# Substitutions in an antibody Fv modelled against a phage head closure protein

The target is a phage head closure protein from Clostridium sp. The site considered here combines a short helix, the acidic loop that follows it and a neighbouring surface of β-strands.

Target sequence: MSISSSIINVGELKQLLELQRMEVTTDSSGFMEEELVTFAKCRCKVEFDDRLMREVFKDDGIDTTIVRIFTIRYVPNVTIKDRILFKGNVYEIYGFNNINEENRFLKIWARAIEQ

Starting antibody Fv: VH: QVQLQQSGADLVRPGASVKLSCTASGFPITEKAIHWVKQRPEQGLEWIGRINPKTGDTKYAPKFQDKATLTADTSSNTAYLQLSSLTSEDTAVYYCGRATTLESWGQGTTLTVSS VL: DIVMTQSQKLMSTSVGDRVSITCKASQIVEMFVAWYQQKPGQSPKPLIYLASVRHTGVPDRFTGSGSGTDFTLTINNVQSDDLADYFCLQFRSDPHTFGAGTKLELK

Here is the predicted structure of the unmutated complex.
């Protein structure tokens, strides 16, 4: 039996990611543009692929992308429309969890966006 | 925008078969699994099964294994639920839903089985 | 099959109240629970998935919590528009199964 790491050690949050959000801007001609803008830079723990999460979502197209689990200190108002930039790759979020509802840590399931 | 448009209400006799449709717009139907749900007032919501339209793979709840057949036609962007050997127990509203979390629902098709 | 039990079939409340609707799984389903709202004559509308993630467009007053077997949908500052049936769903294991529903009505 494997003891799952439900306990978060802050020292394990060693790598860096950026949380990004689509924002609408207006260019000099009055045309609206959308761009991803970083709204938080976070230390994270990165885990590869949760087998259970892959199995549960297997028919939703996950089998063609690499799934990552990012654990960060809690950031309010994260949504599935937000993106993660990590080591030069953009990830779409398909789930997240406020661990124990304590507003201390956020676990994020994401997959790299295909080119 | 993502939408699922279902076929209209149907009145059929016991012993017949019926094929209900669910047409996707705003996304290719191959992108996510399509699930089907039966609703009756006294039995609530019942999961019938799912199809992966990309692979054709299906999964059925045991109760519906010999009742339902799920298919998809990628060229018409449409998923189908066929119900066979209809009885009064098949009178219900039938919904299709997009993805494992049922993140979008069709408007429902009312099926009435009456002698 | 995993049974999802919503022990409160009917809950009465007042506008502005805080209401908690519960759902209990017969087996561990981890975080693989979703919540839906349904009004008469309408299809269910998604509220929450993965126990606590709000679907796009869902007001902040809806929150989901729980893990394992015990799950809660909390509605803060209840509005008259929130009067509906509420269903949980587990999608951890096939067959996926719904709770029987909780109807929220005004006192």
């Amino acid at each position: 039996m494997s003891i799952s790491s439900s306990i978060i050690n802050v020292g394990e949050l060693k790598q860096l990611l950026e949380l990004q959000r689509m924002e609408v801007t207006t260019d000099s001609s009055g045309f609206m543009e959308e761009e991803l803008v970083t709204f938080a830079k976070c230390r994270c723990k990165v885990e590869f692929d949760d087998r259970l999460m892959r199995e549960v979502f297997k028919d939703d197209g996950i089998d063609t992308t690499i799934v990552r689990i990012f654990t960060i200190r809690y950031v309010p108002n994260v949504t599935i429309k937000d993106r993660i930039l990590f080591k030069g790759n953009v990830y779409e979020i398909y789930g997240f969890n406020n661990i124990n509802e304590e507003n201390r840590f956020l676990k994020i399931w994401a997959r790299a966006i295909e080119q | 925008q993502v939408q699922l448009q279902q076929s209209g209400a149907d009145l059929v006799r016991p012993g017949a078969s019926v094929k209900l449709s669910c047409t996707a717009s705003g996304f290719p139907i191959t992108e996510k699994a399509i699930h089907w749900v039966k609703q009756r007032p006294e039995q609530g919501l019942e999961w019938i099964g799912r199809i992966n339209p990309k692979t054709g793979d299906t999964k059925y709840a045991p109760k519906f294994q010999d009742k339902a057949t799920l298919t998809a036609d990628t060229s018409s962007n449409t998923a189908y639920l066929q119900l066979s050997s209809l009885t009064s127990e098949d009178t219900a509203v039938y919904y299709c839903g997009r993805a494992t979390t049922l993140e979008s629902w069709g408007q429902g098709t009312t099926l009435t089985v009456s002698s | 099959d995993i049974v999802m039990t919503q022990s409160q079939k009917l809950m009465s409340t007042s506008v502005g109240d805080r209401v908690s609707i519960t759902c209990k799984a017969s087996q561990i389903v981890e975080m693989f629970v979703a919540w839906y709202q349904q009004k008469p004559g309408q299809s269910p509308k998604p509220l929450i998935y993965l126990a606590s993630v709000r679907h796009t467009g869902v007001p902040d007053r809806f929150t989901g919590s729980g893990s394992g077997t015990d799950f809660t949908l909390t509605i803060n500052n209840v509005q008259s528009d929130d009067l509906a049936d509420y269903f949980c769903l587990q999608f951890r294991s096939d067959p996926h199964t719904f709770g029987a529903g909780t109807k929220l009505e005004l006192k």

Heavy- and light-chain residues carry the prefixes H: and L:, while target residues have none. Numbering runs sequentially along each chain and follows no antibody scheme. All structures are predicted, and each effect is judged from the computed interface, with nothing measured in a laboratory.

In the starting model, the heavy chain holds the loop residues D59 and D60 through hydrogen bonds and a salt bridge. The light chain covers the hydrophobic L52, M53, V56 and F57 and reaches F96 and W109 on the strands. Each round makes one substitution in the working design, meaning the best design so far, and is compared with it.

## 1. L:M31I

The substitution L:M31I in CDR-L1 leaves the modelled interaction about as strong as before. Isoleucine rests against W109 just as methionine does, and elsewhere H:K32 gains a hydrogen bond to the D60 backbone. The two similarly sized hydrophobic side chains appear interchangeable here, and the starting design is kept.

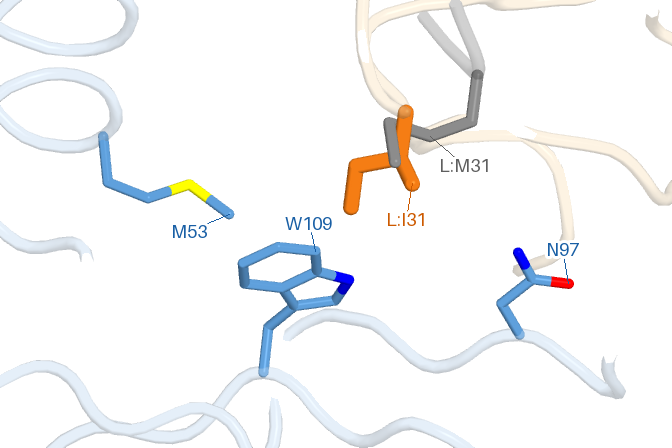
L:M31I is shown with the old side chain in gray, the new one in orange and target residues M53, N97 and W109 in blue. Here and below, any dashes link polar atoms that lie close in one sampled model; the description keeps to bonds found in a majority of the models.

## 2. H:T100K

With H:T100K in CDR-H3, the modelled interaction gets weaker. Threonine lies against F57 and hydrogen bonds to D60 through both its backbone and its side chain. Lysine might seem a natural partner for an acidic loop, but it lacks the short hydroxyl-bearing group and may be too long. The variant cannot be placed reliably, so this remains an inference. Threonine stays.

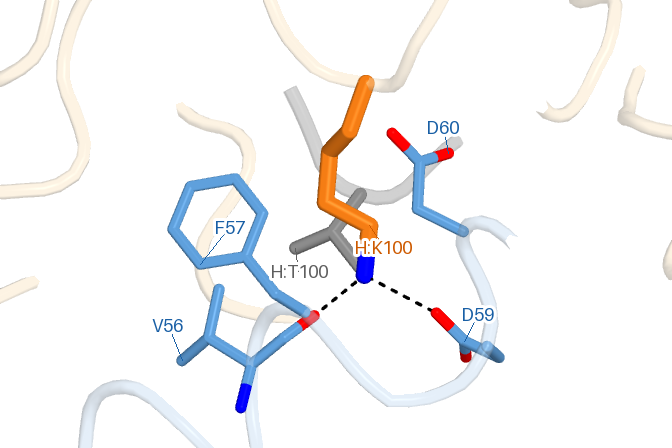
H:T100K is shown with target residues V56, F57, D59 and D60.

## 3. L:F91L

In CDR-L3, L:F91L makes no appreciable difference to the modelled interaction. The phenylalanine ring sits against V56 and F57, whereas the smaller leucine only grazes them. Close packing from this position therefore seems dispensable, although the working design retains phenylalanine.

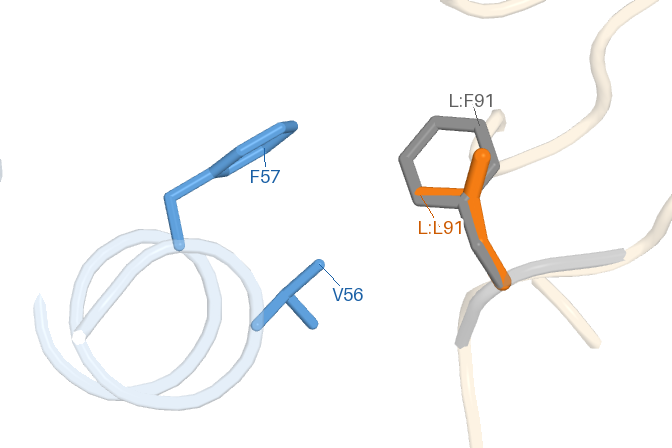
L:F91L is shown beside target residues V56 and F57, with the old binder laid onto the new pose.

## 4. H:K32R

The modelled interaction holds steady after H:K32R in CDR-H1. Both side chains contact D60, and the close approach of lysine to the similarly charged R111 is not seen with arginine. Since removing it brings no evident benefit, that repulsion is probably minor. The substitution is not carried forward.

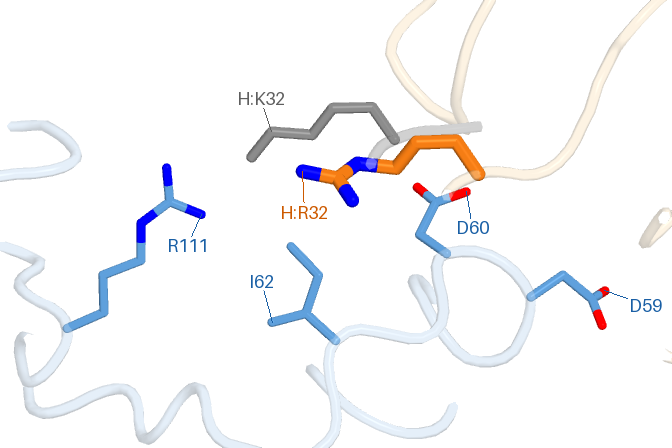
H:K32R is shown with target residues D59, D60, I62 and R111.

## 5. L:R92N

L:R92N, in CDR-L3, leaves the strength of the modelled interaction essentially unchanged. Arginine leans on L52, while asparagine only brushes L52 and V56. Elsewhere, L:S52 gains a hydrogen bond to the F96 backbone and L:V53 meets I80, but the H:A33 backbone loses its bond to D60. These small shifts may offset one another, and arginine is kept.

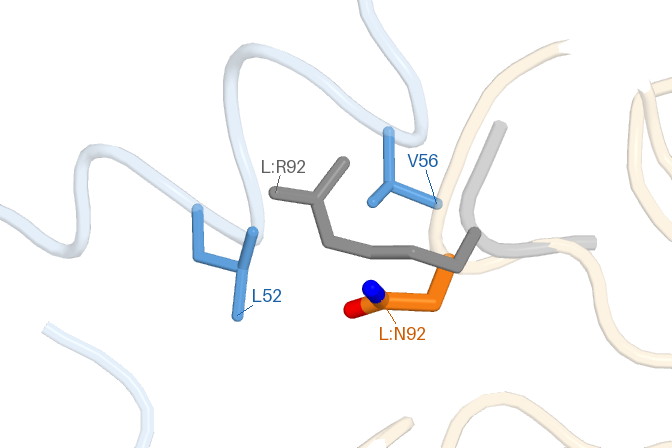
L:R92N is shown next to target residues L52 and V56.

## 6. L:F32V

With L:F32V in CDR-L1, the modelled interaction gets stronger. Phenylalanine spans L52, M53, V56 and F57, and valine keeps only L52 and V56. However, the adjacent L:M31 now reaches L52 and M53, and L:Y49 forms a hydrogen bond to the Y94 backbone. Removing the bulky ring plausibly lets the surrounding light chain settle more favourably on the target. This variant becomes the working design.

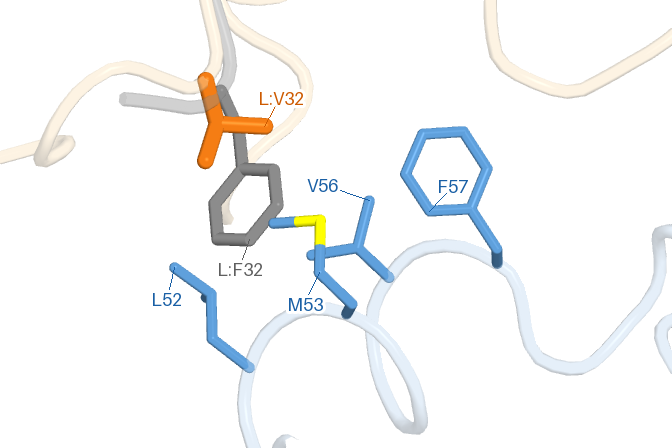
L:F32V is shown with target residues L52, M53, V56 and F57.

## 7. L:L50P

Introducing L:L50P into CDR-L2 makes the modelled interaction much weaker. Leucine supplies hydrophobic contact with M53 and F57, and the proline variant has no dependable predicted placement. Proline shortens the reach of the side chain, removes the backbone amide hydrogen and restricts the loop's shape, any of which could be responsible. Leucine is retained.

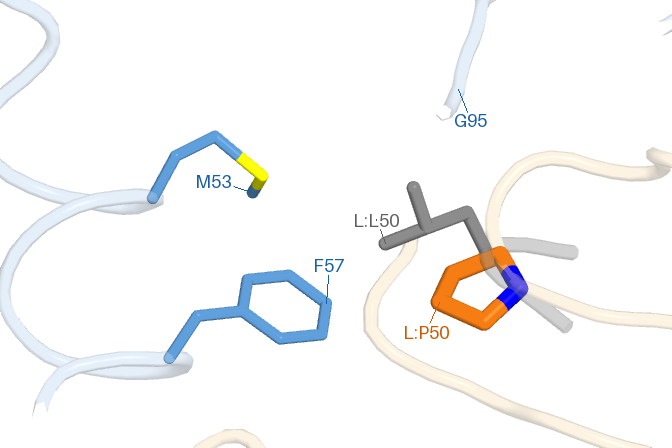
L:L50P is shown near target residues M53, F57 and G95, with the variant laid onto the earlier design's pose.

## 8. L:Y49N

The framework substitution L:Y49N weakens the modelled interaction. Tyrosine hydrogen bonds to the Y94 backbone, but asparagine makes no persistent contact with the target, probably because it is too short to span the gap. A new bond from L:S52 to the F96 backbone apparently does not compensate, and tyrosine stays.

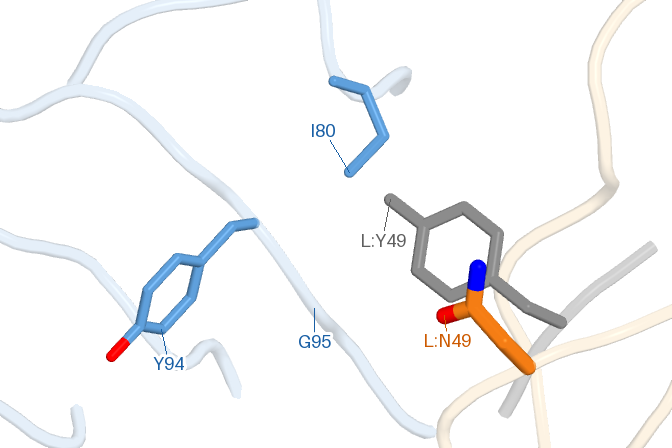
L:Y49N is shown with target residues I80, Y94 and G95.

## 9. H:N52T

After H:N52T in CDR-H2, the modelled interaction is much the same. Asparagine both packs against D59 and hydrogen bonds to it, while threonine preserves only the bond. This suggests that a small polar donor is sufficient here. The working design keeps asparagine.

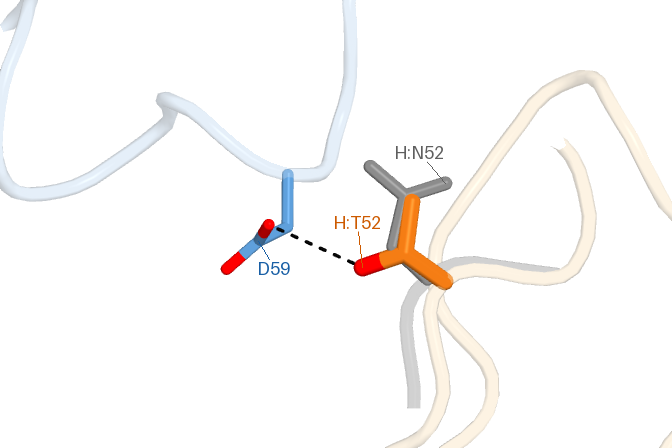
H:N52T is shown beside target residue D59.

## 10. H:T100L

The modelled interaction weakens sharply with H:T100L in CDR-H3. Leucine could in principle suit F57, but it cannot replace the hydrogen bond from the threonine hydroxyl to D60. Its actual contacts are uncertain because the complex is not predicted with confidence. Lysine and leucine both add bulk and remove the hydroxyl, which points to a need for a compact polar residue. Threonine remains.

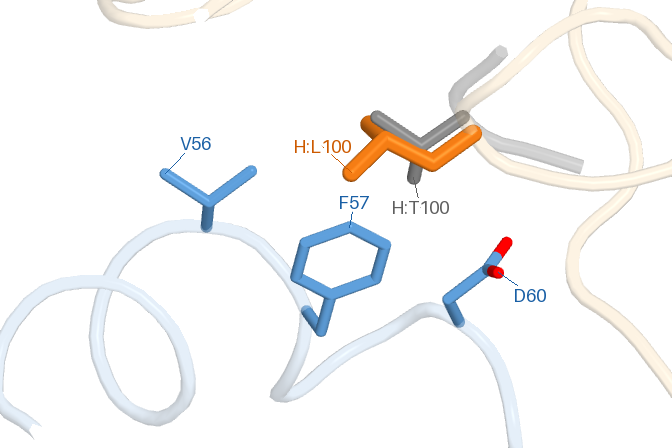
H:T100L is shown with target residues V56, F57 and D60.

## 11. H:I29N

H:I29N, in CDR-H1, strengthens the modelled interaction. Neither isoleucine nor asparagine touches the target consistently. Elsewhere, H:R50 gains packing against D59, and the H:A33 backbone loses its hydrogen bond to D60. An indirect effect on loop shape is possible, but the contacts do not explain the gain. The substitution joins L:F32V in the working design.

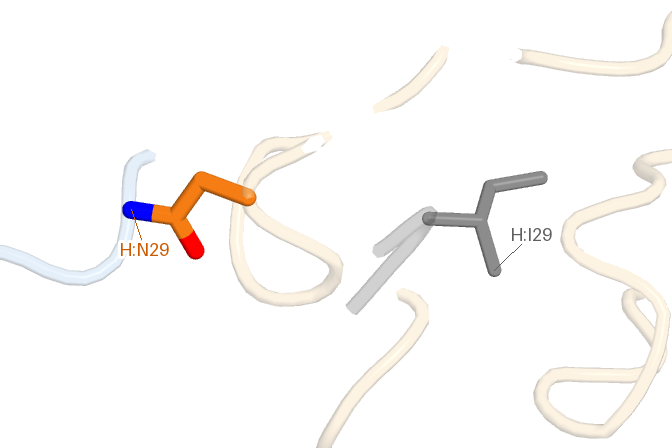
H:I29N is shown with the old binder laid onto the new pose and no target residue close enough to draw.

## 12. L:E30H

In CDR-L1, L:E30H gives a weaker modelled interaction. Glutamate and histidine both lie against L52, so the contacts offer no clear cause. Loss of the negative charge or the shape of the imidazole ring may matter. Glutamate is kept.

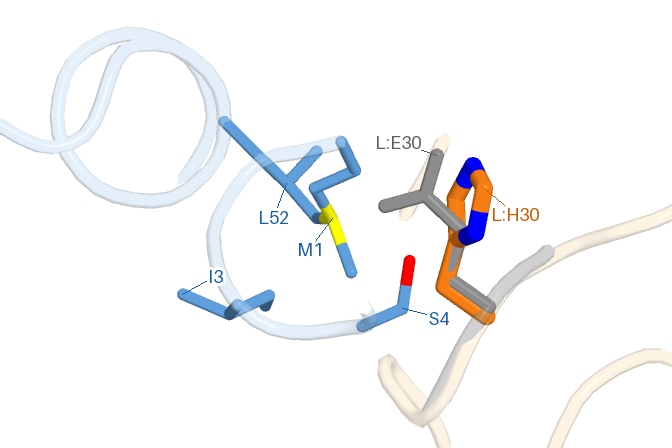
L:E30H is shown with target residues M1, I3, S4 and L52.

## 13. L:S52H

With L:S52H in CDR-L2, the modelled interaction becomes far weaker. Serine scarcely reaches F96, whereas histidine packs against F96 and N97 and hydrogen bonds to their backbone, and L:V53 gains contact with G95. These additions do not account for the loss, though the larger ring may disturb the wider fit. A longer list of contacts is evidently no guarantee of a better prediction, and serine stays.

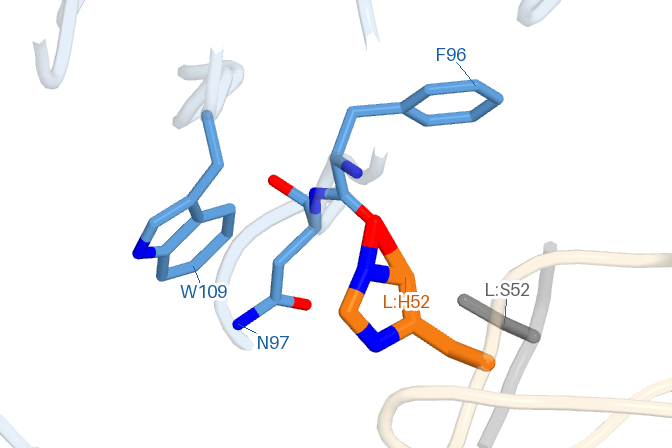
L:S52H is shown with target residues F96, N97 and W109.

## 14. L:M31F

The CDR-L1 substitution L:M31F makes the modelled interaction much stronger. Methionine contacts L52, M53 and W109. Phenylalanine keeps L52 and W109, gives up M53 and adds I3 and N97, so its broad, rigid ring seems to bridge the helix, the strands and the N-terminal segment.

The neighbours also adjust. H:T100 gains a hydrogen bond to the V56 backbone, while L:E30 and L:V32 lose contact with L52, and L:L50 with M53. The substitution is carried into the working design.

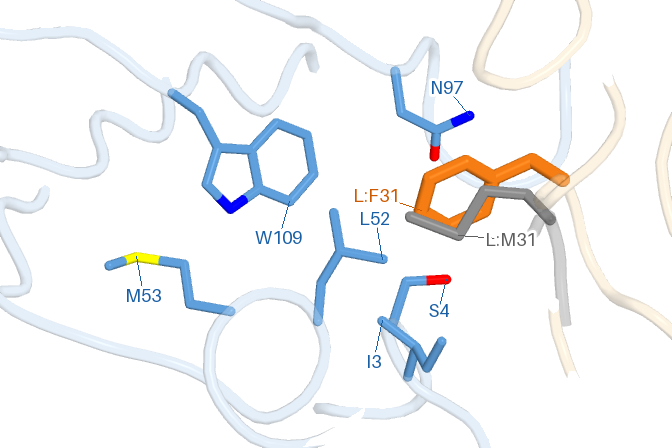
L:M31F is shown with target residues I3, S4, L52, M53, N97 and W109.

## 15. L:F31N

At the same position, L:F31N greatly weakens the modelled interaction. Asparagine only skims L52 and M53, abandoning the ring's contacts with I3, N97 and W109. Hydrogen bonds from H:T100 to the V56 backbone and from the L:G66 backbone to E101 also disappear, although L:V32 and L:R92 pick up L52. A small polar amide appears poorly suited to this largely hydrophobic surface, and phenylalanine is retained.

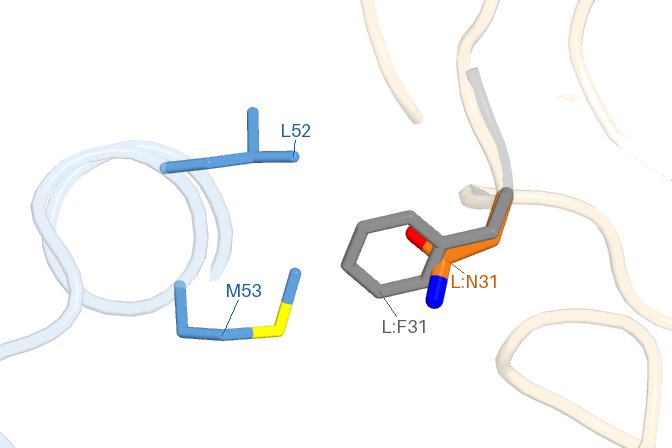
L:F31N is shown near target residues L52 and M53, with the old binder laid onto the new pose.

## 16. L:L50P

Made again in the current working design, L:L50P leaves the modelled interaction far weaker. The CDR-L2 leucine now rests on L52 and F57, and the proline variant once more yields no trustworthy arrangement. The same result in two backgrounds suggests a lasting need for leucine's packing, its backbone freedom or both. The working design is unchanged.

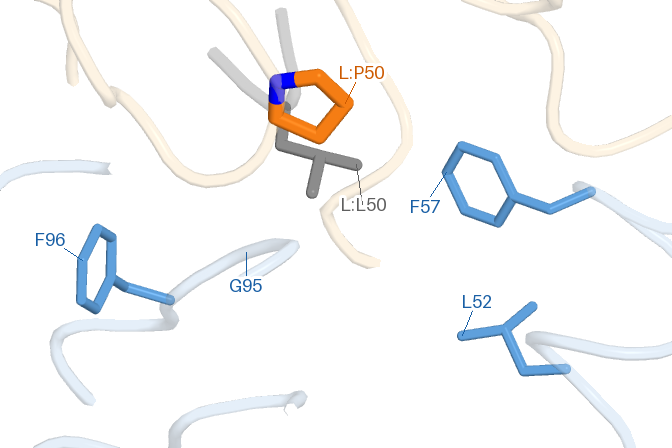
L:L50P is shown with target residues L52, F57, G95 and F96.

## The resulting design and what the target favours

The best design overall carries H:I29N, L:M31F and L:F32V. Its modelled interaction is much stronger than that of the starting Fv and its interface is predicted with confidence, although real binding remains untested.

Final sequence: VH: QVQLQQSGADLVRPGASVKLSCTASGFPNTEKAIHWVKQRPEQGLEWIGRINPKTGDTKYAPKFQDKATLTADTSSNTAYLQLSSLTSEDTAVYYCGRATTLESWGQGTTLTVSS VL: DIVMTQSQKLMSTSVGDRVSITCKASQIVEFVVAWYQQKPGQSPKPLIYLASVRHTGVPDRFTGSGSGTDFTLTINNVQSDDLADYFCLQFRSDPHTFGAGTKLELK

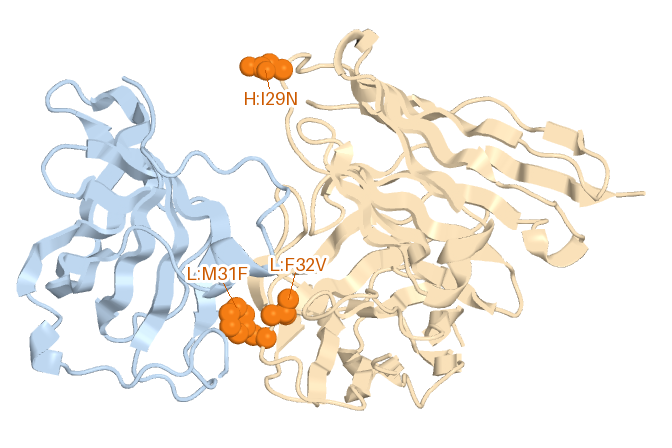
The whole final complex is shown with the target in pale blue, the binder in pale orange and the side chains that differ from the start as orange spheres.

At the acidic loop, the predictions favour compact hydrogen-bonding residues. Threonine at H:100 engages D60, F57 and V56, while D59 is held by the H:A33 backbone, a salt bridge from H:R50 and a small donor at H:52, either asparagine or threonine. Asparagine is also preferred to isoleucine at H:29, for reasons the contacts leave open.

On the hydrophobic surface, the placement of bulk appears to matter more than its amount. The predictions favour phenylalanine at L:31, reaching I3, L52, N97 and W109, beside the smaller valine at L:32 against V56. They also favour leucine at L:50 against L52 and F57, tyrosine at L:49 to reach the Y94 backbone, and glutamate at L:30, which in the final model hydrogen bonds to S2 and the I3 backbone. H:32, L:91 and L:92 each tolerate the one alternative tried in the starting design.

The choices to avoid, according to the predictions, are lysine or leucine at H:100, proline at L:50, asparagine at L:31 or L:49, and histidine at L:30 or L:52.